How does a binder grip a surface where small, nonpolar alanines and valines lie among charged aspartates and lysines? Burying the first kind is generally rewarding, while covering the second costs energy unless something replaces the water they lose. That is the problem posed by this site on a YlxQ family RNA-binding protein from Bacillales, and the binder is a nanobody of 114 residues.

The target sequence, which may be one domain of the protein: MKVGREKWISLLGLAARARELVSGEELVINDIRRKNVYLVLISADASAATAKKIQDKCQHYDIPYKVGADRFVLGSAIGKAERVVIGVKSKGFAGKISDLMDQ

The starting nanobody: QVQLQESGGGLVQAGGSLRLSCAASGSVSGILAMGWYRQAPGKQREFVAISFVDYTRYAGSVKGRFTISRDNAKNTVYLQMNSLEPEDTAVYYCNVIYNQQFYWGQGTQVTVSA

In silico complex, binder last:
Amino acid sequence: MKVGREKWISLLGLAARARELVSGEELVINDIRRKNVYLVLISADASAATAKKIQDKCQHYDIPYKVGADRFVLGSAIGKAERVVIGVKSKGFAGKISDLMDQ
Amino acid sequence: QVQLQESGGGLVQAGGSLRLSCAASGSVSGILAMGWYRQAPGKQREFVAISFVDYTRYAGSVKGRFTISRDNAKNTVYLQMNSLEPEDTAVYYCNVIYNQQFYWGQGTQVTVSA
């Protein structure tokens, strides 16, 4: 783990406190289908089955996804023990998180 | 795009060791992480280990026996597998996280005989 926190991870935590996230495979898939998310995050250590399922859903519904950090880093950022899949429900947060991840 | 070439698989007796290699080529600037998954006969592909630039993570079943390392100049990840057991028998897949996307190799067979 890096000594300091990455900026996009901190912003993800702010989005969680603003109640602008959904997390967990089933709940995120439901929101992908409803186009209620603007960005999906997948942990770098996701199972191959989960990664493929989320990837296929995002492609089908034209929702961008990004892979970053492991499940414990993602979980901790949003007040959970671990999380493999997170959906960002705010267009503003999604854009800013995506931009920071691309840096 | 990224192309992955695995090597180092083979047959080994229980208690033995193997070293897997995976070289990434093509557009490799910006690789976030390199890692290994495996798929045993009749089972789903499972996580084994992943190396980020500054830390590594292992599945519990291989911790202490397997070591992941990277040569960033060669864009190559290695998996040193020690104290191999028959349940380690699987096809081992290299994966790379590049441009925040998953990329997969074709797999290399590891067979551990009793």

Residues are numbered sequentially along each chain, not by an antibody numbering scheme. Every structure and every effect on binding described here is a computer prediction, not a measurement. Each candidate is made from the current lead, initially the starting nanobody, and compared with it.

What does Y55R do in the binder's CDR2 loop?

Result: The calculation disfavors it. Binder Tyr55 only grazes target Asp70 and Val73, and although arginine could in principle pair with the aspartate, the candidate has no reliable bound structure. Such faint original contacts do not explain the loss.

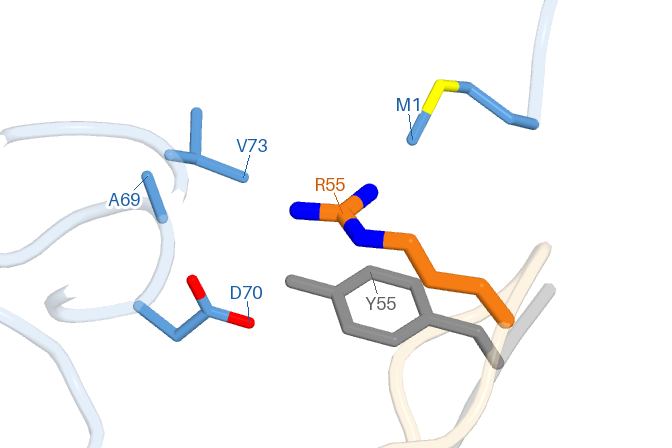
Y55R near target Asp70 and Val73, with the old side chain gray, the new one orange and the target's residues blue. Only one of the repeated predictions is pictured each time, with dashes for its possible hydrogen bonds; the text goes by what most predictions agree on, which may be fewer bonds.

How does F102M fare in CDR3?

Result: It is a poorer predicted binder. Binder Phe102 rests against target Ala44, Ala51 and Val67, a nonpolar patch. With methionine the placement of the nanobody becomes uncertain, suggesting that a flexible chain is no substitute for a flat ring here.

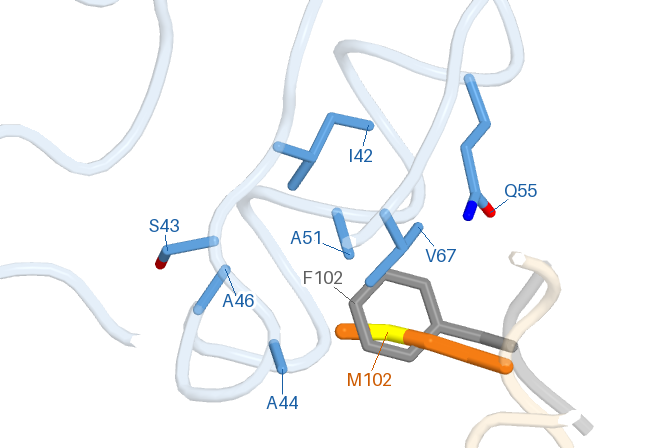
F102M with target Ala44, Ala51 and Val67.

What about F52Y, which adds a hydroxyl to a CDR2 ring?

Result: The edit is expected to hurt. Binder Phe52 lies on target Ala44 and Ala69, and the tyrosine version yields no dependable complex. The hydroxyl may lack room or a hydrogen-bonding partner.

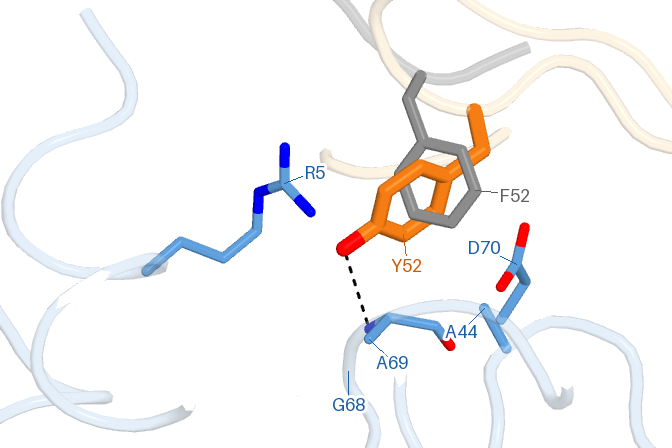
F52Y with target Ala44, Ala69 and Asp70.

What happens when F102Y makes the same substitution in CDR3?

Result: It is expected to enhance affinity, and this candidate becomes the current lead. Binder Tyr102 keeps the contacts with target Ala44, Ala51 and Val67, reaches Ile42 and Gln55 as well, and hydrogen-bonds to the backbone of Ser43. Binder Ile97 also gains contact with target Ala44. The likely advantage is that the ring still covers the nonpolar patch while its hydroxyl finds a polar partner.

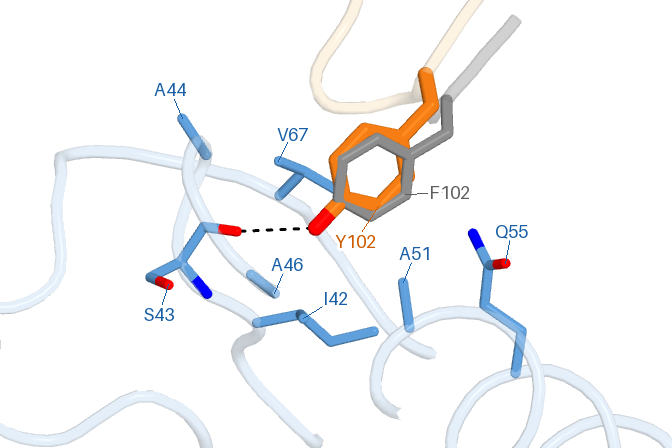
F102Y with target Ile42, Ser43, Ala44, Ala51, Gln55 and Val67.

How does F52Y behave with binder Tyr102 in place?

Result: The calculation strongly disfavors it. In the current lead, binder Phe52 touches target Asp70 as well as Ala44 and Ala69, but tyrosine again leaves the binding mode unresolved. Apparently the value of a hydroxyl depends on exactly where it lands.

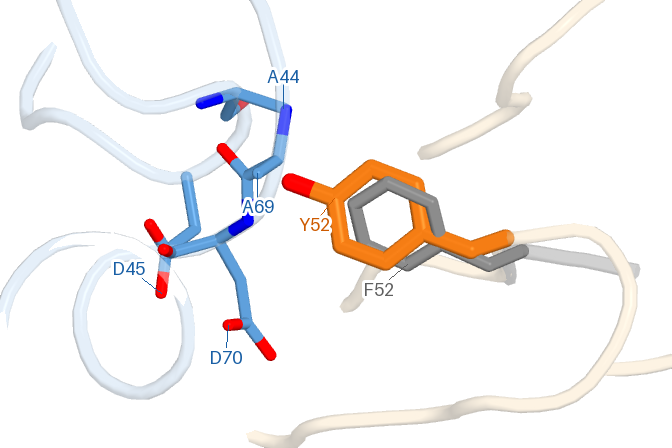
F52Y, laid onto the earlier design's pose, with target Ala44, Ala69 and Asp70.

What comes of Y55F, which takes a hydroxyl away?

Result: A large reduction in affinity is expected. In the current lead, binder Tyr55 leans on target Asp70 and hydrogen-bonds to it. Phenylalanine produces no trustworthy complex, perhaps because a wholly nonpolar ring is a poor neighbor for a carboxylate.

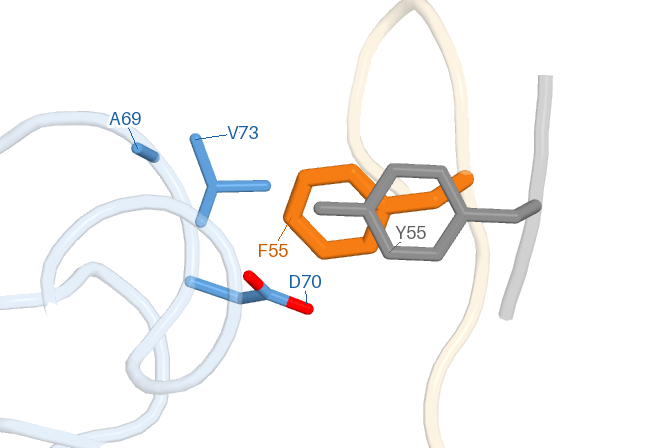
Y55F with target Ala69, Asp70 and Val73.

And Y55S, with a hydroxyl but no ring?

Result: This is a much poorer predicted binder. No clear docking position emerges to replace the one in which binder Tyr55 meets target Asp70. Serine is probably too short to do the same job, so the position seems to need reach as well as a polar tip.

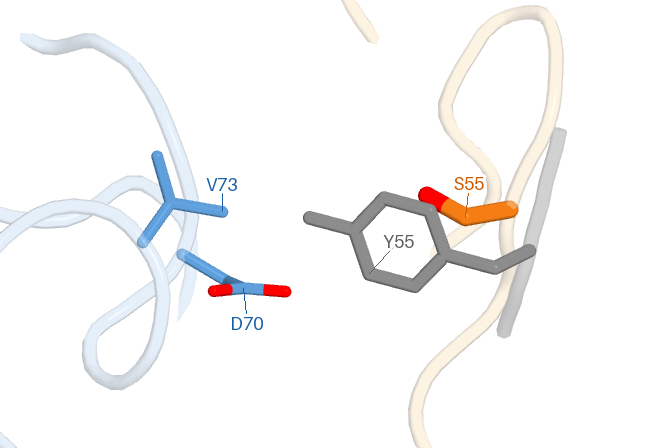
Y55S with target Asp70 and Val73.

What is the effect of Y102R in CDR3?

Result: It is expected to reduce affinity. Arginine is long and can donate hydrogen bonds, yet the calculation cannot place this candidate with confidence. A charged group plausibly sits badly where binder Tyr102 covers target Ile42, Ala44, Ala51 and Val67.

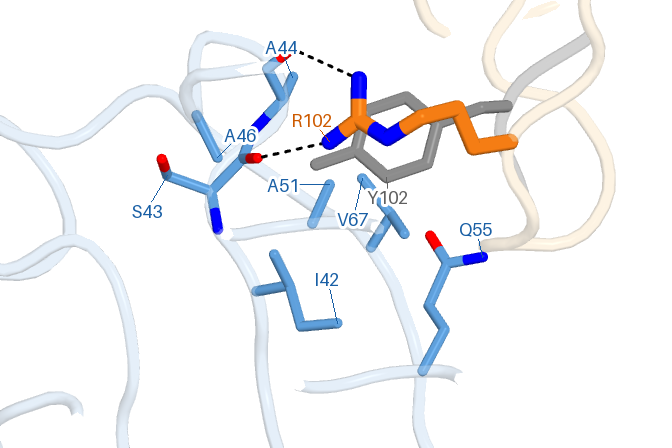
Y102R with target Ile42, Ser43, Ala44, Ala51 and Val67.

How does F52I, a swap from aromatic to branched, turn out?

Result: It is expected to hurt badly. The fit of binder Phe52 against target Ala44, Ala69 and Asp70 gives way to an ill-defined complex. Taken with the tyrosine results, this suggests that the spot is particular about shape and that being hydrophobic is not enough.

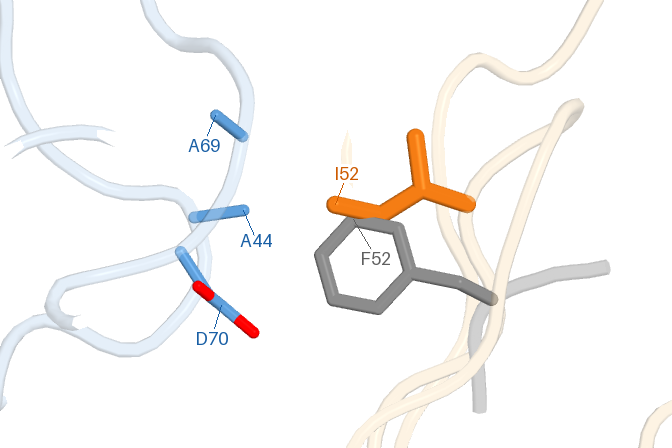
F52I with target Ala44, Ala69 and Asp70.

What does Y102N, a small neutral amide, bring?

Result: The calculation comes down heavily against it, and offers no credible bound arrangement. Asparagine is probably too short to bridge the nonpolar patch and the backbone of target Ser43 as binder Tyr102 does. Methionine, arginine and asparagine all lack the aromatic ring, which appears to be the foundation of this contact.

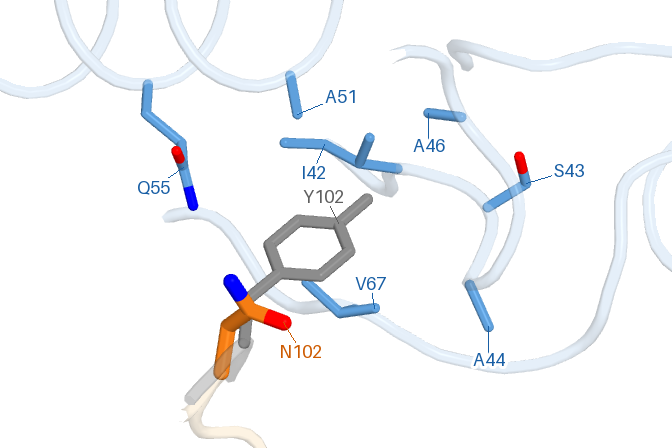
Y102N, laid onto the earlier design's pose, with target Ser43, Ala44, Ala51 and Val67.

What follows from I50W, a larger side chain in CDR2?

Result: Predicted affinity falls sharply. Binder Ile50 touches target Ala44, and with tryptophan there is no settled way for the proteins to meet. Binder Phe52, Ile97 and Tyr102 converge on the same alanine, so crowding is a reasonable guess.

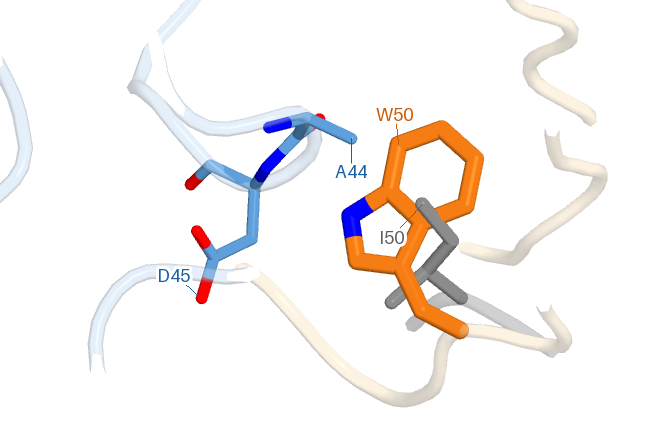
I50W with target Ala44 and Asp45.

What about Q100D, which puts a negative charge in CDR3?

Result: The calculation favors it, and it joins F102Y in the current lead. Binder Gln100 lies against target Lys66, Val67 and Met101, with hydrogen bonds to the backbone of the latter two. Asp100 gives up Met101 and the packing on Val67, but still touches Lys66, now forms a salt bridge with it, and has a hydrogen bond to the Val67 backbone.

Elsewhere, binder Trp104 replaces Arg45 against target Ala48, while binder Tyr37 and Gln101 stop packing against target Ser47 and Tyr65, respectively. The new charge pair seems to outweigh these losses.

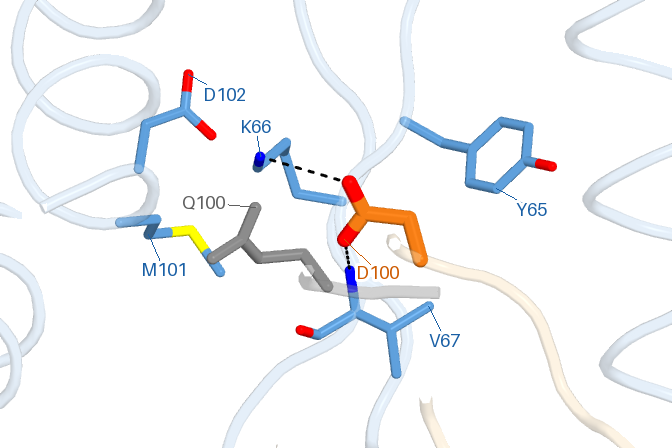
Q100D with target Lys66, Val67 and Met101.

Where does A33S, in CDR1, leave the design?

Result: It is a far poorer predicted binder, with no convincing bound structure. Binder Ala33 has no consistent contact with the target, so the contacts do not account for this. An indirect effect on the nanobody's own loops is possible.

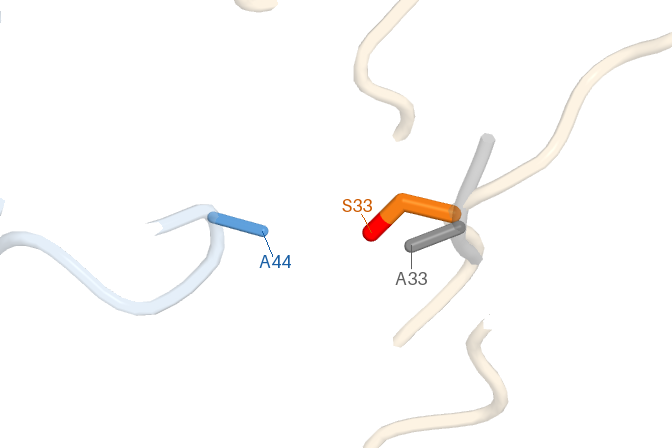
A33S, laid onto the earlier design's pose, with target Ala44.

What does I97V do by shortening a CDR3 side chain?

Result: It is expected to help, and is carried forward in the current lead. Binder Val97 touches target Ala44 and Val67 just as Ile97 does, so the contacts give no reason for the gain. One fewer carbon may let the neighboring side chains settle more comfortably.

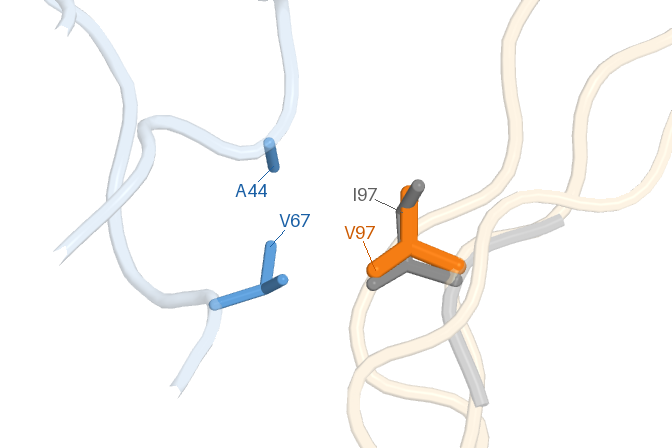
I97V with target Ala44 and Val67.

How does D100Y, exchanging a charge for a ring, compare?

Result: It is strongly disfavored by the calculation. Binder Tyr100 lies against target Lys66, Val67 and Met101 and pairs backbone to backbone with Val67, but the salt bridge is gone. Binder Tyr37 gains a hydrogen bond to the backbone of target Ala46, and binder Arg45 returns to target Ala48, while binder Leu32 and Asp54 lose target Val67 and Lys2, respectively. Both glutamine and tyrosine touch more of the target than aspartate does and fare worse, which points to the charge as the useful feature.

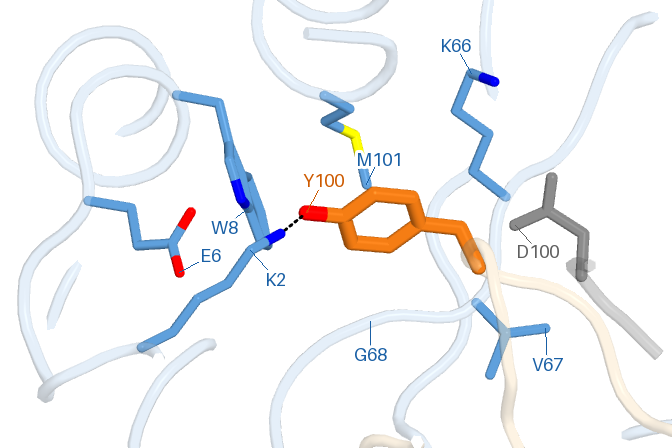
D100Y with target Lys66, Val67 and Met101.

What is the outcome of L32R in CDR1?

Result: Affinity is expected to drop. Binder Leu32 rests on target Val67, whereas Arg32 hydrogen-bonds to the backbone of target Val67 and Met101. Binder Tyr55 gains a hydrogen bond to the backbone of target Asp70, but binder Asp100 now lies near the like-charged target Asp102. The lost nonpolar contact and that repulsion may cost more than the new bonds return.

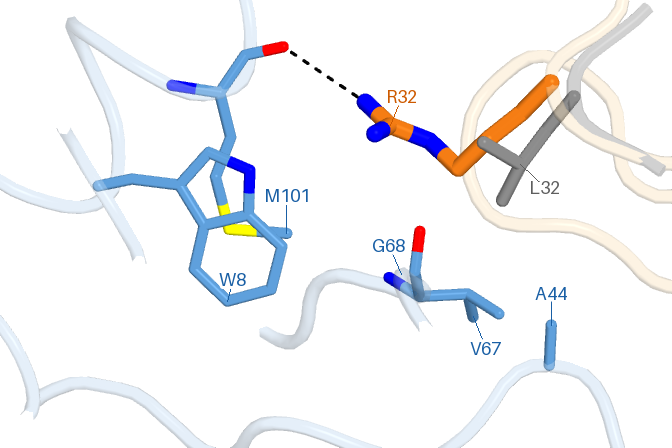
L32R with target Val67, Gly68 and Met101.

What does Y55F do alongside binder Val97 and Asp100?

Result: The edit is expected to hurt a great deal. Binder Tyr55 presses against target Asp70, which Phe55 only brushes, and binder Leu32 slips off target Val67. New contacts from binder Tyr37 to the backbone of target Ala46 and from binder Phe47 to target Asp45 evidently do not compensate. Tyr55 shows no hydrogen bond in the current lead, so a lost bond cannot be the whole story; its polar tip may simply help it sit beside the aspartate.

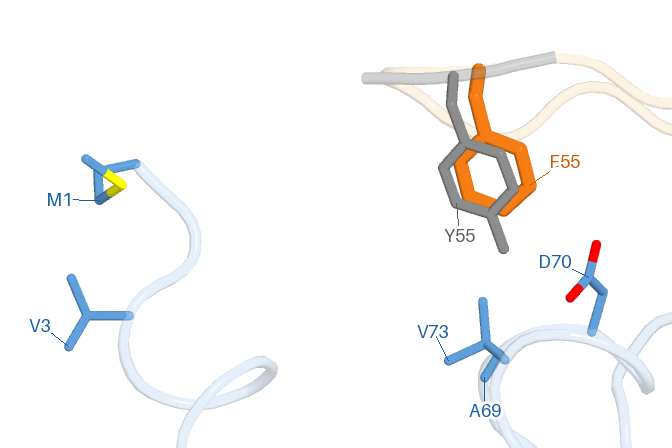
Y55F with target Ala69, Asp70 and Val73.

The best design overall combines F102Y, Q100D and I97V, all in CDR3. It is a far better predicted binder than the starting nanobody, and its interface is modelled with confidence.

Its sequence: QVQLQESGGGLVQAGGSLRLSCAASGSVSGILAMGWYRQAPGKQREFVAISFVDYTRYAGSVKGRFTISRDNAKNTVYLQMNSLEPEDTAVYYCNVVYNDQYYWGQGTQVTVSA

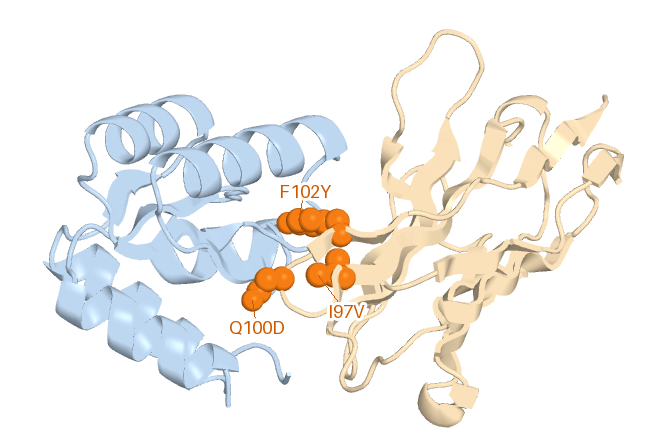
The whole final complex, with the target pale blue, the binder pale orange and the side chains that differ from the start as orange spheres.

What, then, does this target want from a binder? The predictions favor a closely fitted nonpolar center around target Ala44 and Val67, made of binder Leu32, Ile50, Phe52, Val97 and Tyr102. Position 102 does best with an aromatic ring whose hydroxyl can reach the backbone of target Ser43, position 52 with a plain phenyl ring, and position 97 with a compact branched side chain.

Around that center, they favor matched polar partners: an aspartate at binder position 100 for target Lys66, and a tyrosine at 55 beside target Asp70. Binder Arg57 forms salt bridges with target Asp45 and Asp70, despite lying near Arg71, and binder Gln101 hydrogen-bonds to target Tyr65, though no edit tests either position.

The changes to avoid, according to the calculation, are tryptophan's bulk at binder position 50, a hydroxyl or branched chain at 52, loss of the ring at 102, loss of the charge at 100, and arginine at 32. Tyr55 and Ala33 are also best kept, even though their contacts look modest or absent.